Mutating a nanobody against a cold-shock protein

The target is a cold-shock protein from Alphaproteobacteria.

Target sequence: MAEVIHCIITSSLEGKGAFGVRKDTDENCYFPVSVAEALDIEAFEEVEAIVVRNDRADPAWRAIKARRVERT

Starting nanobody, numbered sequentially along the chain: EVQLVESGGGLVQAGGSLRLSCAASGFTFSDYAMGWYRQAPGKQRVVVASVRKSGITRYPDSVKGRFTISRDNAKNTVYLQMNSLKPEDTAVYYCAKAAKFSPNPSLHWGQGTQVTVSS

Backbone model:
Amino acid sequence: MAEVIHCIITSSLEGKGAFGVRKDTDENCYFPVSVAEALDIEAFEEVEAIVVRNDRADPAWRAIKARRVERT
Amino acid sequence: EVQLVESGGGLVQAGGSLRLSCAASGFTFSDYAMGWYRQAPGKQRVVVASVRKSGITRYPDSVKGRFTISRDNAKNTVYLQMNSLKPEDTAVYYCAKAAKFSPNPSLHWGQGTQVTVSS
């Protein structure tokens, strides 16, 4: 099942994607290159993401879409 | 062991300025993005500035034009220049280091420095 959640990005690497943590569960999420590069995301940013269970065990979640969240 | 030590906080009147410093050690500083978060009482930590290893910076709208992050790779130090301070900027300010690129990383944080802006 797809879920819409907020993540904080913890790392990114050009050509490899990004990782973040779900704010609601603290579980890790992988952001594939296509998602990460479209947003030009970097560590410390908050994103809203559509996530699914990763078919590999680690990390538990994988983003299929995301957008930056601007907050005060 | 990663260490991040913030300094430069204090009491300042609204409209004033402060410059925060973060001395970093225990890692190759130039390989990581660095950032500043703040946490006001009863609130979650929120990012207020980040700088990539390339030097590219980002800010949320609430501080854009007032705060400037910079890094000095020769000194292993990241700075936050805060201008036109407002009472709502009152918070503990934390320096942060990006995680290693891996499935199970966590951000590293300093112990924080208090900034209090009086009206």

All structures and binding outcomes here are computed, not measured.

The first variant, G35I+R58D, is predicted to bind more weakly than the starting design, which serves as the reference. In that design, the binder's Arg58 in CDR2 forms salt bridges with target Glu45 and Glu70, while its Gly35 grazes target Phe44. The variant cannot be placed reliably on the target. Aspartate could repel the glutamates and isoleucine could crowd the ring, but the two effects cannot be separated.

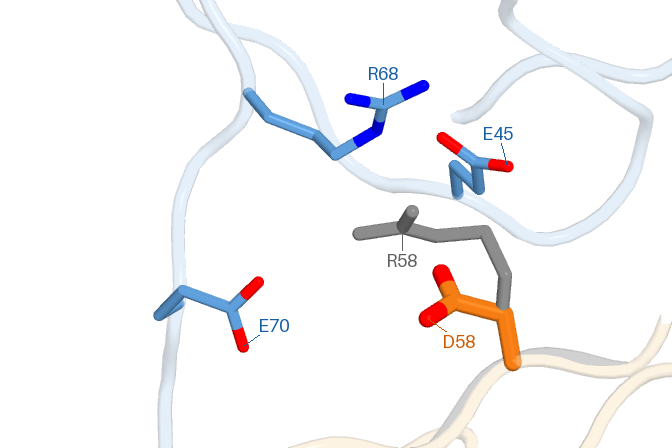
R58D, overlaid on the reference pose near target Glu45, Arg68 and Glu70, with the old side chain in gray, the new one in orange and target residues in blue. Here and below, any dashes link polar atoms that lie close in one sampled model; some don't hold up in repeat predictions, and the text doesn't count them.

With K97W, computed binding goes down. The binder's Lys97, in CDR3, makes only marginal contact with target Phe44. Tryptophan may be too bulky here, but the variant has no dependable pose to show the cause.

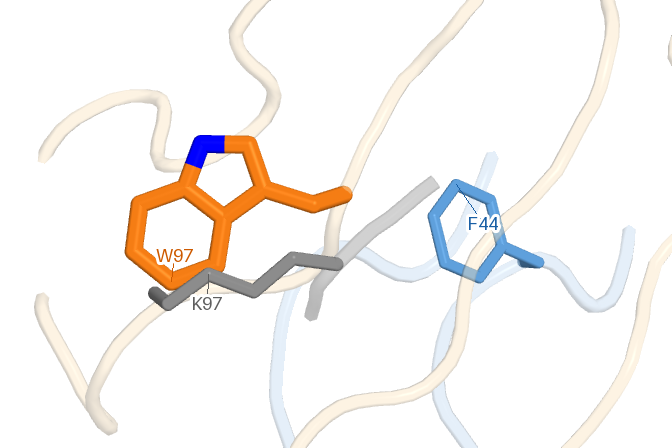
K97W beside target Phe44.

G35Y+S102R is predicted to impair binding. The binder's Gly35 lies at the edge of target Phe44, and its Ser102 brushes target Ser11 and Phe19. Both mutations put large side chains in place of small residues, and the binding geometry becomes uncertain. Crowding at either site is plausible.

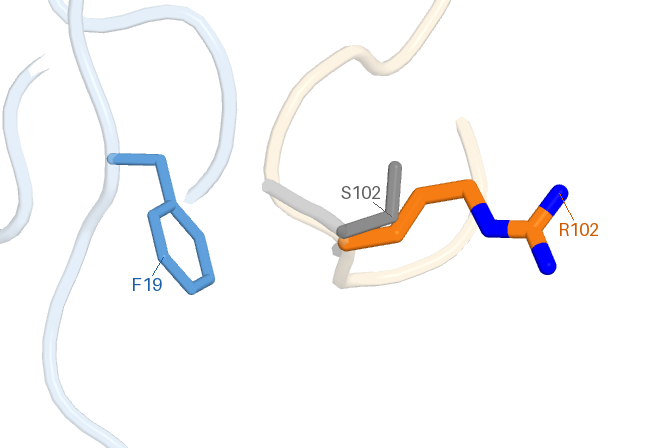
S102R beside target Phe19.

L107Y leaves predicted affinity about the same, so the starting design remains the reference. The binder's Leu107 rests against target Thr10 and Phe44, whereas tyrosine finds no lasting partner. Elsewhere, framework Arg45 gains a salt bridge to target Asp26 and joins framework Val47 against target Ile8. These gains may offset the losses, which also include packing between binder Tyr37 and target Phe44.

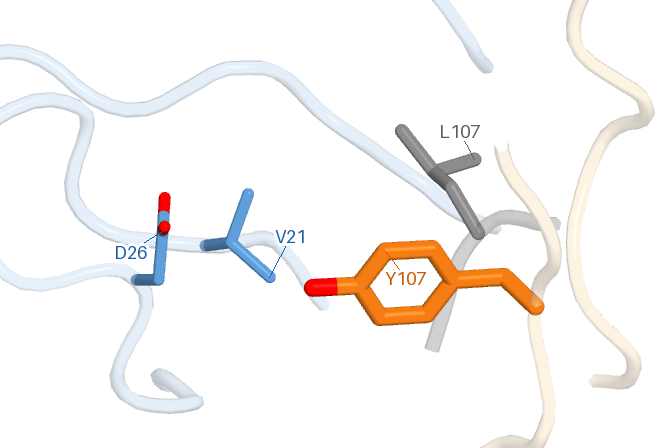
L107Y near target Val21 and Asp26, with the earlier binder overlaid on the new pose.

A99G is predicted to bind more tightly and becomes the reference. The binder's Ala99 both touches target Thr10 and shares a backbone-to-backbone hydrogen bond with it. Glycine gives up the packing but keeps the bond, and its flexibility may let CDR3 settle more comfortably. Farther away, binder Val46 meets target Arg71, and target Glu42 trades contact with binder Ala33 for a salt bridge to binder Arg52.

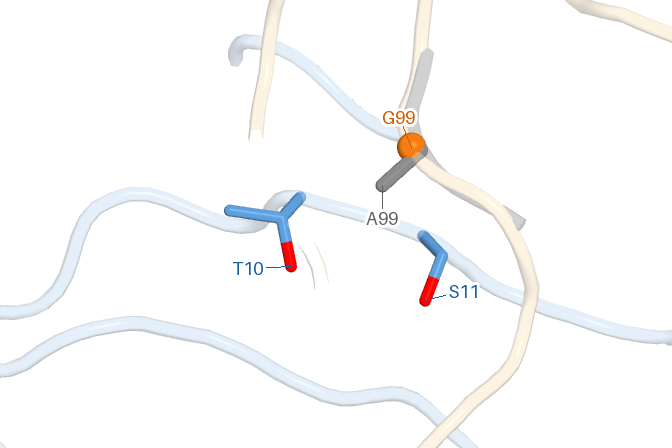
A99G with target Thr10 and Ser11.

R58W is computed to be unfavorable. In the current reference, the binder's Arg58 forms salt bridges with target Asp40 and Glu45 and a hydrogen bond to the Asp40 backbone. No convincing pose emerges with tryptophan. A large, rigid ring cannot replace those charge pairs and may also fit the site poorly.

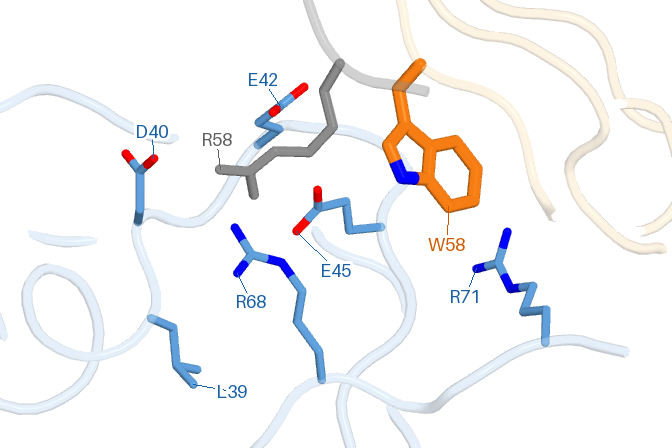
R58W among target Asp40, Glu42, Glu45 and Arg68.

Predicted affinity increases with S106R, which is carried forward alongside A99G. The binder's Ser106 has no consistent contact with the target. Arginine reaches far enough to lie against target Val21, form a salt bridge with target Asp26 and donate a hydrogen bond to that residue's backbone. Its hydrocarbon stem and charged tip seem well matched to a nonpolar residue beside an acidic one, enough to outweigh a few contacts lost elsewhere.

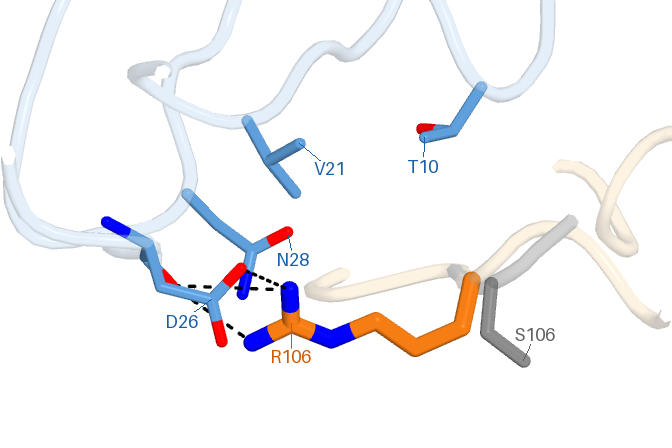
S106R with target Thr10, Val21, Asp26 and Asn28.

A98L is predicted to bind far more weakly. The binder's Ala98 sits just within reach of target Thr10, Ala43 and Phe44, which might look like a gap for a larger hydrophobic group to fill. Yet the leucine variant has no reliable placement, suggesting that there is little room beyond a methyl group.

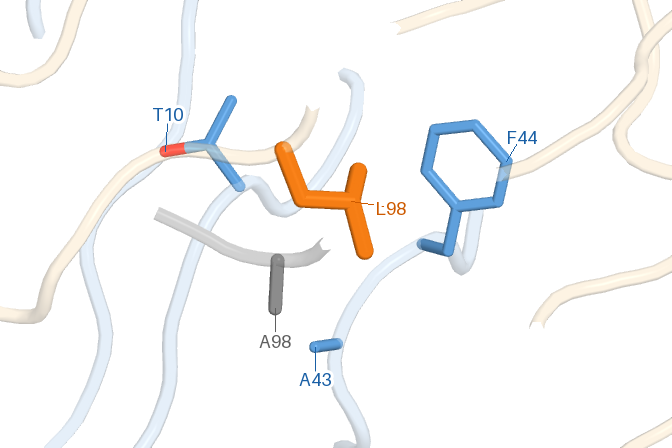
A98L with target Thr10, Ala43 and Phe44.

P105D is computed to be favorable and joins the reference. The binder's Pro105 lies against target Thr10, Ser11 and Phe19, with a backbone hydrogen bond to Thr10. Aspartate retains only a glancing contact with Thr10, so its own interactions do not explain the gain. Nearby, however, binder Pro103 picks up packing against target Phe19 and Pro59. Removing the constraint of a proline may help the rest of the loop fit.

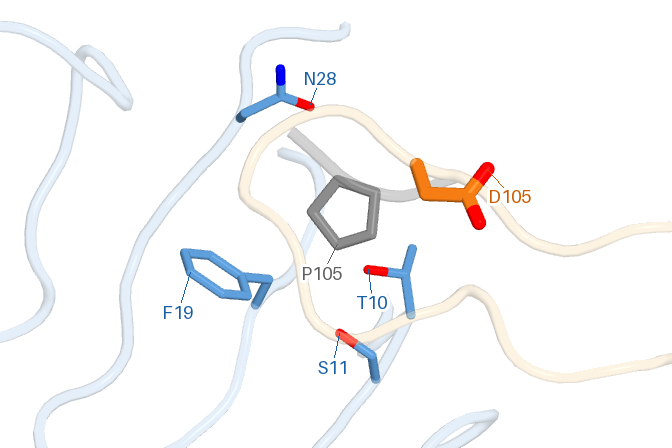
P105D with target Thr10, Ser11, Phe19 and Asn28.

Computed binding goes up with R58L+D105G, and both mutations are kept. The binder's Leu58 leans on target Glu45, giving up arginine's salt bridges but also removing a positive charge near target Arg68. Binder Arg52 takes over the bridge to Glu45. In CDR3, the backbone of Gly105 forms a hydrogen bond with target Asn28, while binder Asn104 loses its bond to that residue. Less repulsion, a better backbone fit or both could account for the result.

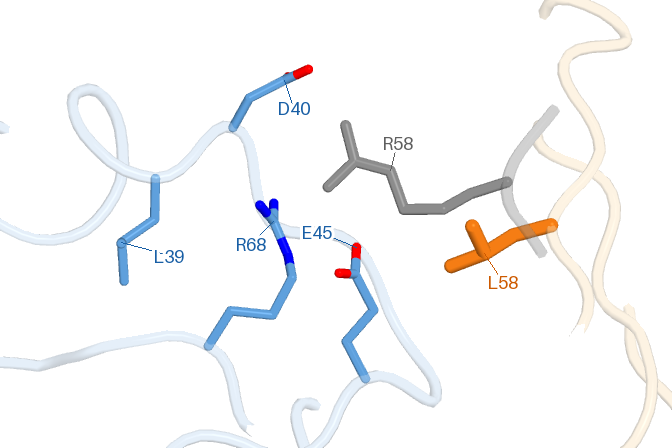
R58L with target Leu39, Asp40, Glu45 and Arg68.

R106G is predicted to impair binding relative to this new reference. The binder's Arg106 engages target Val21, Asp26 and, by now, Asn28, whereas glycine merely skims target Thr10. The neighboring binder Gly105 also switches its hydrogen bond from target Asn28 to Thr10. Together with the earlier S106R result, this supports a direct contribution from the arginine side chain.

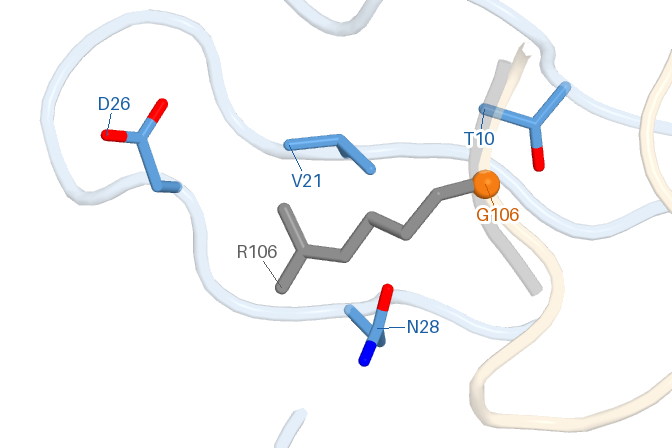
R106G with target Thr10, Val21, Asp26 and Asn28.

Predicted affinity decreases with A33H. The binder's Ala33, in CDR1, fits against target Glu42, but histidine makes only faint contacts with target Ser12, Ala43 and Phe44. Binder Arg52 gains a salt bridge to target Glu42 while losing its links to target Glu45 and the Asp40 backbone. The larger side chain appears to disturb this polar network without adding much itself.

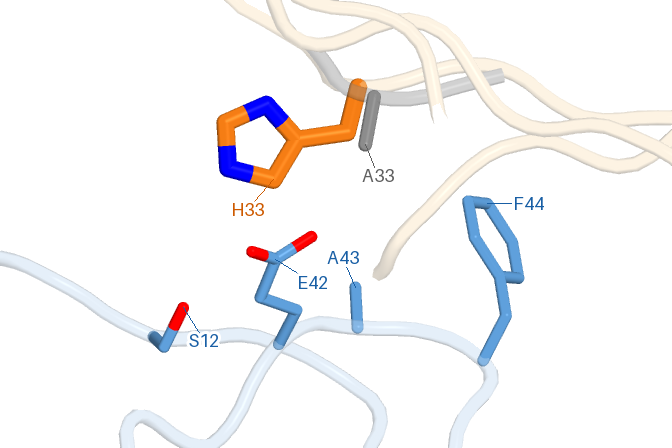
A33H with target Ser12, Glu42, Ala43 and Phe44.

G99R+L107D is computed to be strongly unfavorable. The binder's Arg99 preserves the backbone hydrogen bond with target Thr10, but its Asp107 loses leucine's packing against target Thr10 and Phe44. The pose shifts, and binder Lys100 and Pro103 lose contacts with target Ser11 and Pro59, respectively. A charge at a nonpolar contact is a likely problem, though the added bulk at position 99 could also contribute.

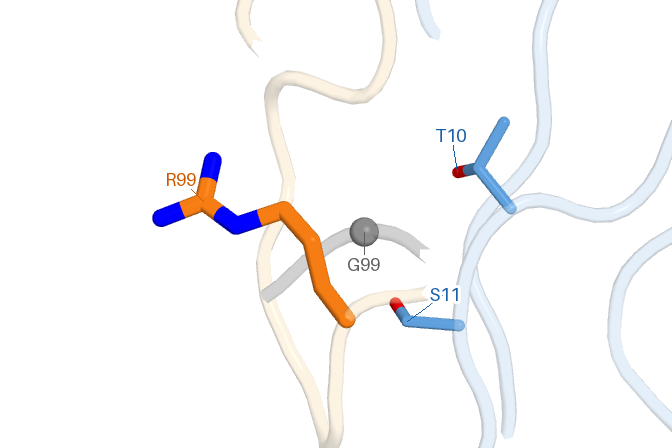
G99R with target Thr10 and Ser11.

With F101R+R106S, computed binding goes down sharply. The binder's Phe101 nestles among target Ser11, Ser12, Leu13 and the stretch from Lys16 to Phe19. Arginine keeps packing only with Leu13 and Phe19, adding a hydrogen bond to the target's Gly17 backbone. Meanwhile, binder Ser106 cannot reach target Val21, Asp26 or Asn28. Two well-connected side chains change at once, so neither can take all the blame.

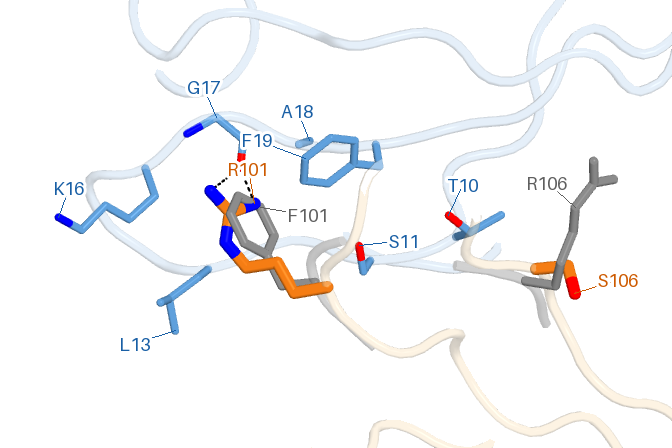
F101R+R106S with target Thr10, Leu13, Gly17 and Phe19.

F101W+G105Y is predicted to bind much more weakly. The binder's Trp101 occupies much of the phenylalanine site but no longer packs against target Ser11 or Ala18. Its Tyr105 lacks glycine's backbone hydrogen bond to target Asn28 and only grazes target Thr10. The larger ring may fit less closely, or tyrosine may restrict the loop, although these modest contact changes do not fully explain so large a drop.

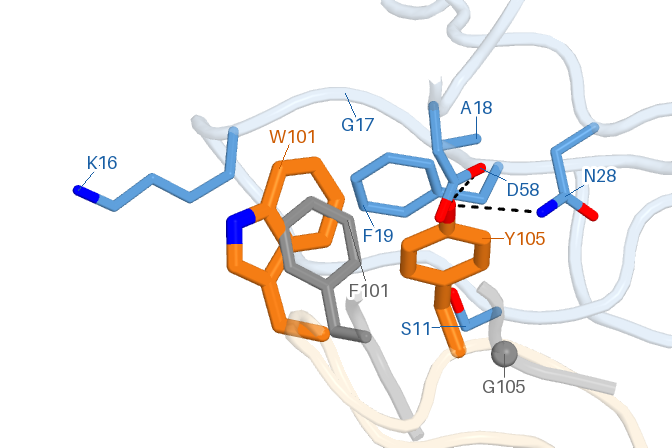
F101W+G105Y with target Ser11, Ala18, Phe19 and Asn28.

A33Y is predicted to impair binding severely. The binder's new tyrosine reaches target Phe44 in place of alanine's contact with target Glu42. At the same time, binder Arg52 loses its salt bridges to target Asp40 and Glu45 and its hydrogen bond to the Asp40 backbone. As with histidine, a ring at position 33 seems to cost more at Arg52 than it gains through its own contacts.

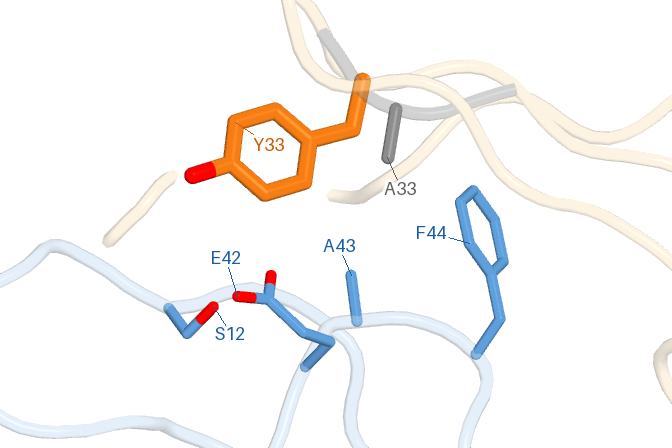
A33Y with target Ser12, Glu42, Ala43 and Phe44.

Predicted affinity decreases steeply with L107K. The binder's Leu107 covers target Thr10 and Phe44, but lysine holds no stable contact and the nanobody adopts a different pose. Tyrosine also loses this packing without a net penalty, so lost contact alone is an incomplete explanation. The position probably tolerates charge poorly, which also fits the variant containing L107D.

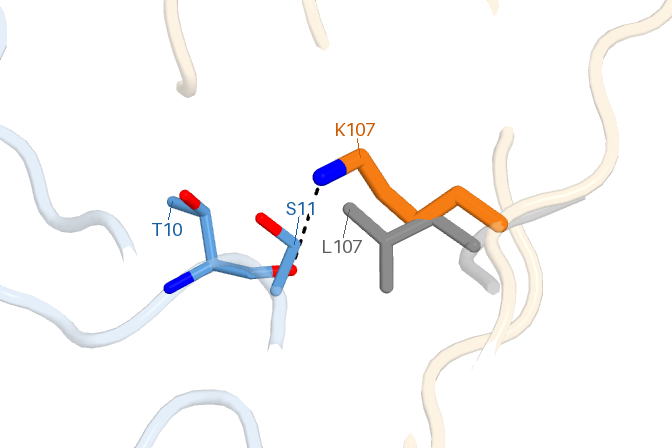
L107K near target Thr10 and Ser11, with the earlier binder overlaid on the new pose.

The best design of the series is R58L+A99G+P105G+S106R. It is predicted to bind far more tightly than the starting nanobody, and its interface is modeled with confidence.

Final sequence: EVQLVESGGGLVQAGGSLRLSCAASGFTFSDYAMGWYRQAPGKQRVVVASVRKSGITLYPDSVKGRFTISRDNAKNTVYLQMNSLKPEDTAVYYCAKAGKFSPNGRLHWGQGTQVTVSS

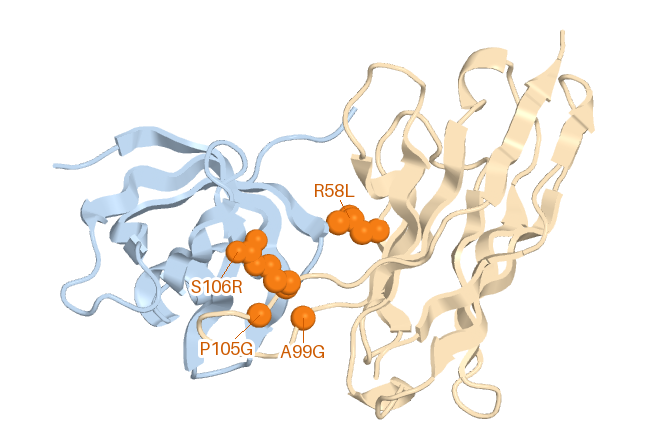
The final complex, with the target in pale blue, the binder in pale orange and side chains that differ from the start as orange spheres.

The predictions favor a binder whose CDR3 lies closely against the target's strands. Binder Phe101 supplies an aromatic ring for the surface around target Leu13 and Phe19, and binder Pro103 packs against target Phe19, Asp58 and Pro59. Binder Arg106 brings a long, positive side chain to target Val21, Asp26 and Asn28. Positions 99 and 105 work through backbone hydrogen bonds to target Thr10 and Asn28. Glycine suits both, although only at 99 is its benefit isolated.

Around target Phe44, the favored design presents the uncharged side chains of Tyr37, Ser50, Ala96 and Leu107. Beside them, binder Arg52 meets the acidic patch of target Asp40, Glu42 and Glu45, and does best with a small alanine at binder position 33. With Arg52 supplying the charge, leucine is accommodated at position 58.

The predictions argue against rings at binder position 33, tryptophan at 58 or 97, extra bulk at 98, removal of Arg106 and charge at 107. Large residues at 35, aspartate at 58 and replacements for Phe101 also deserve caution, though that evidence comes only from paired mutations.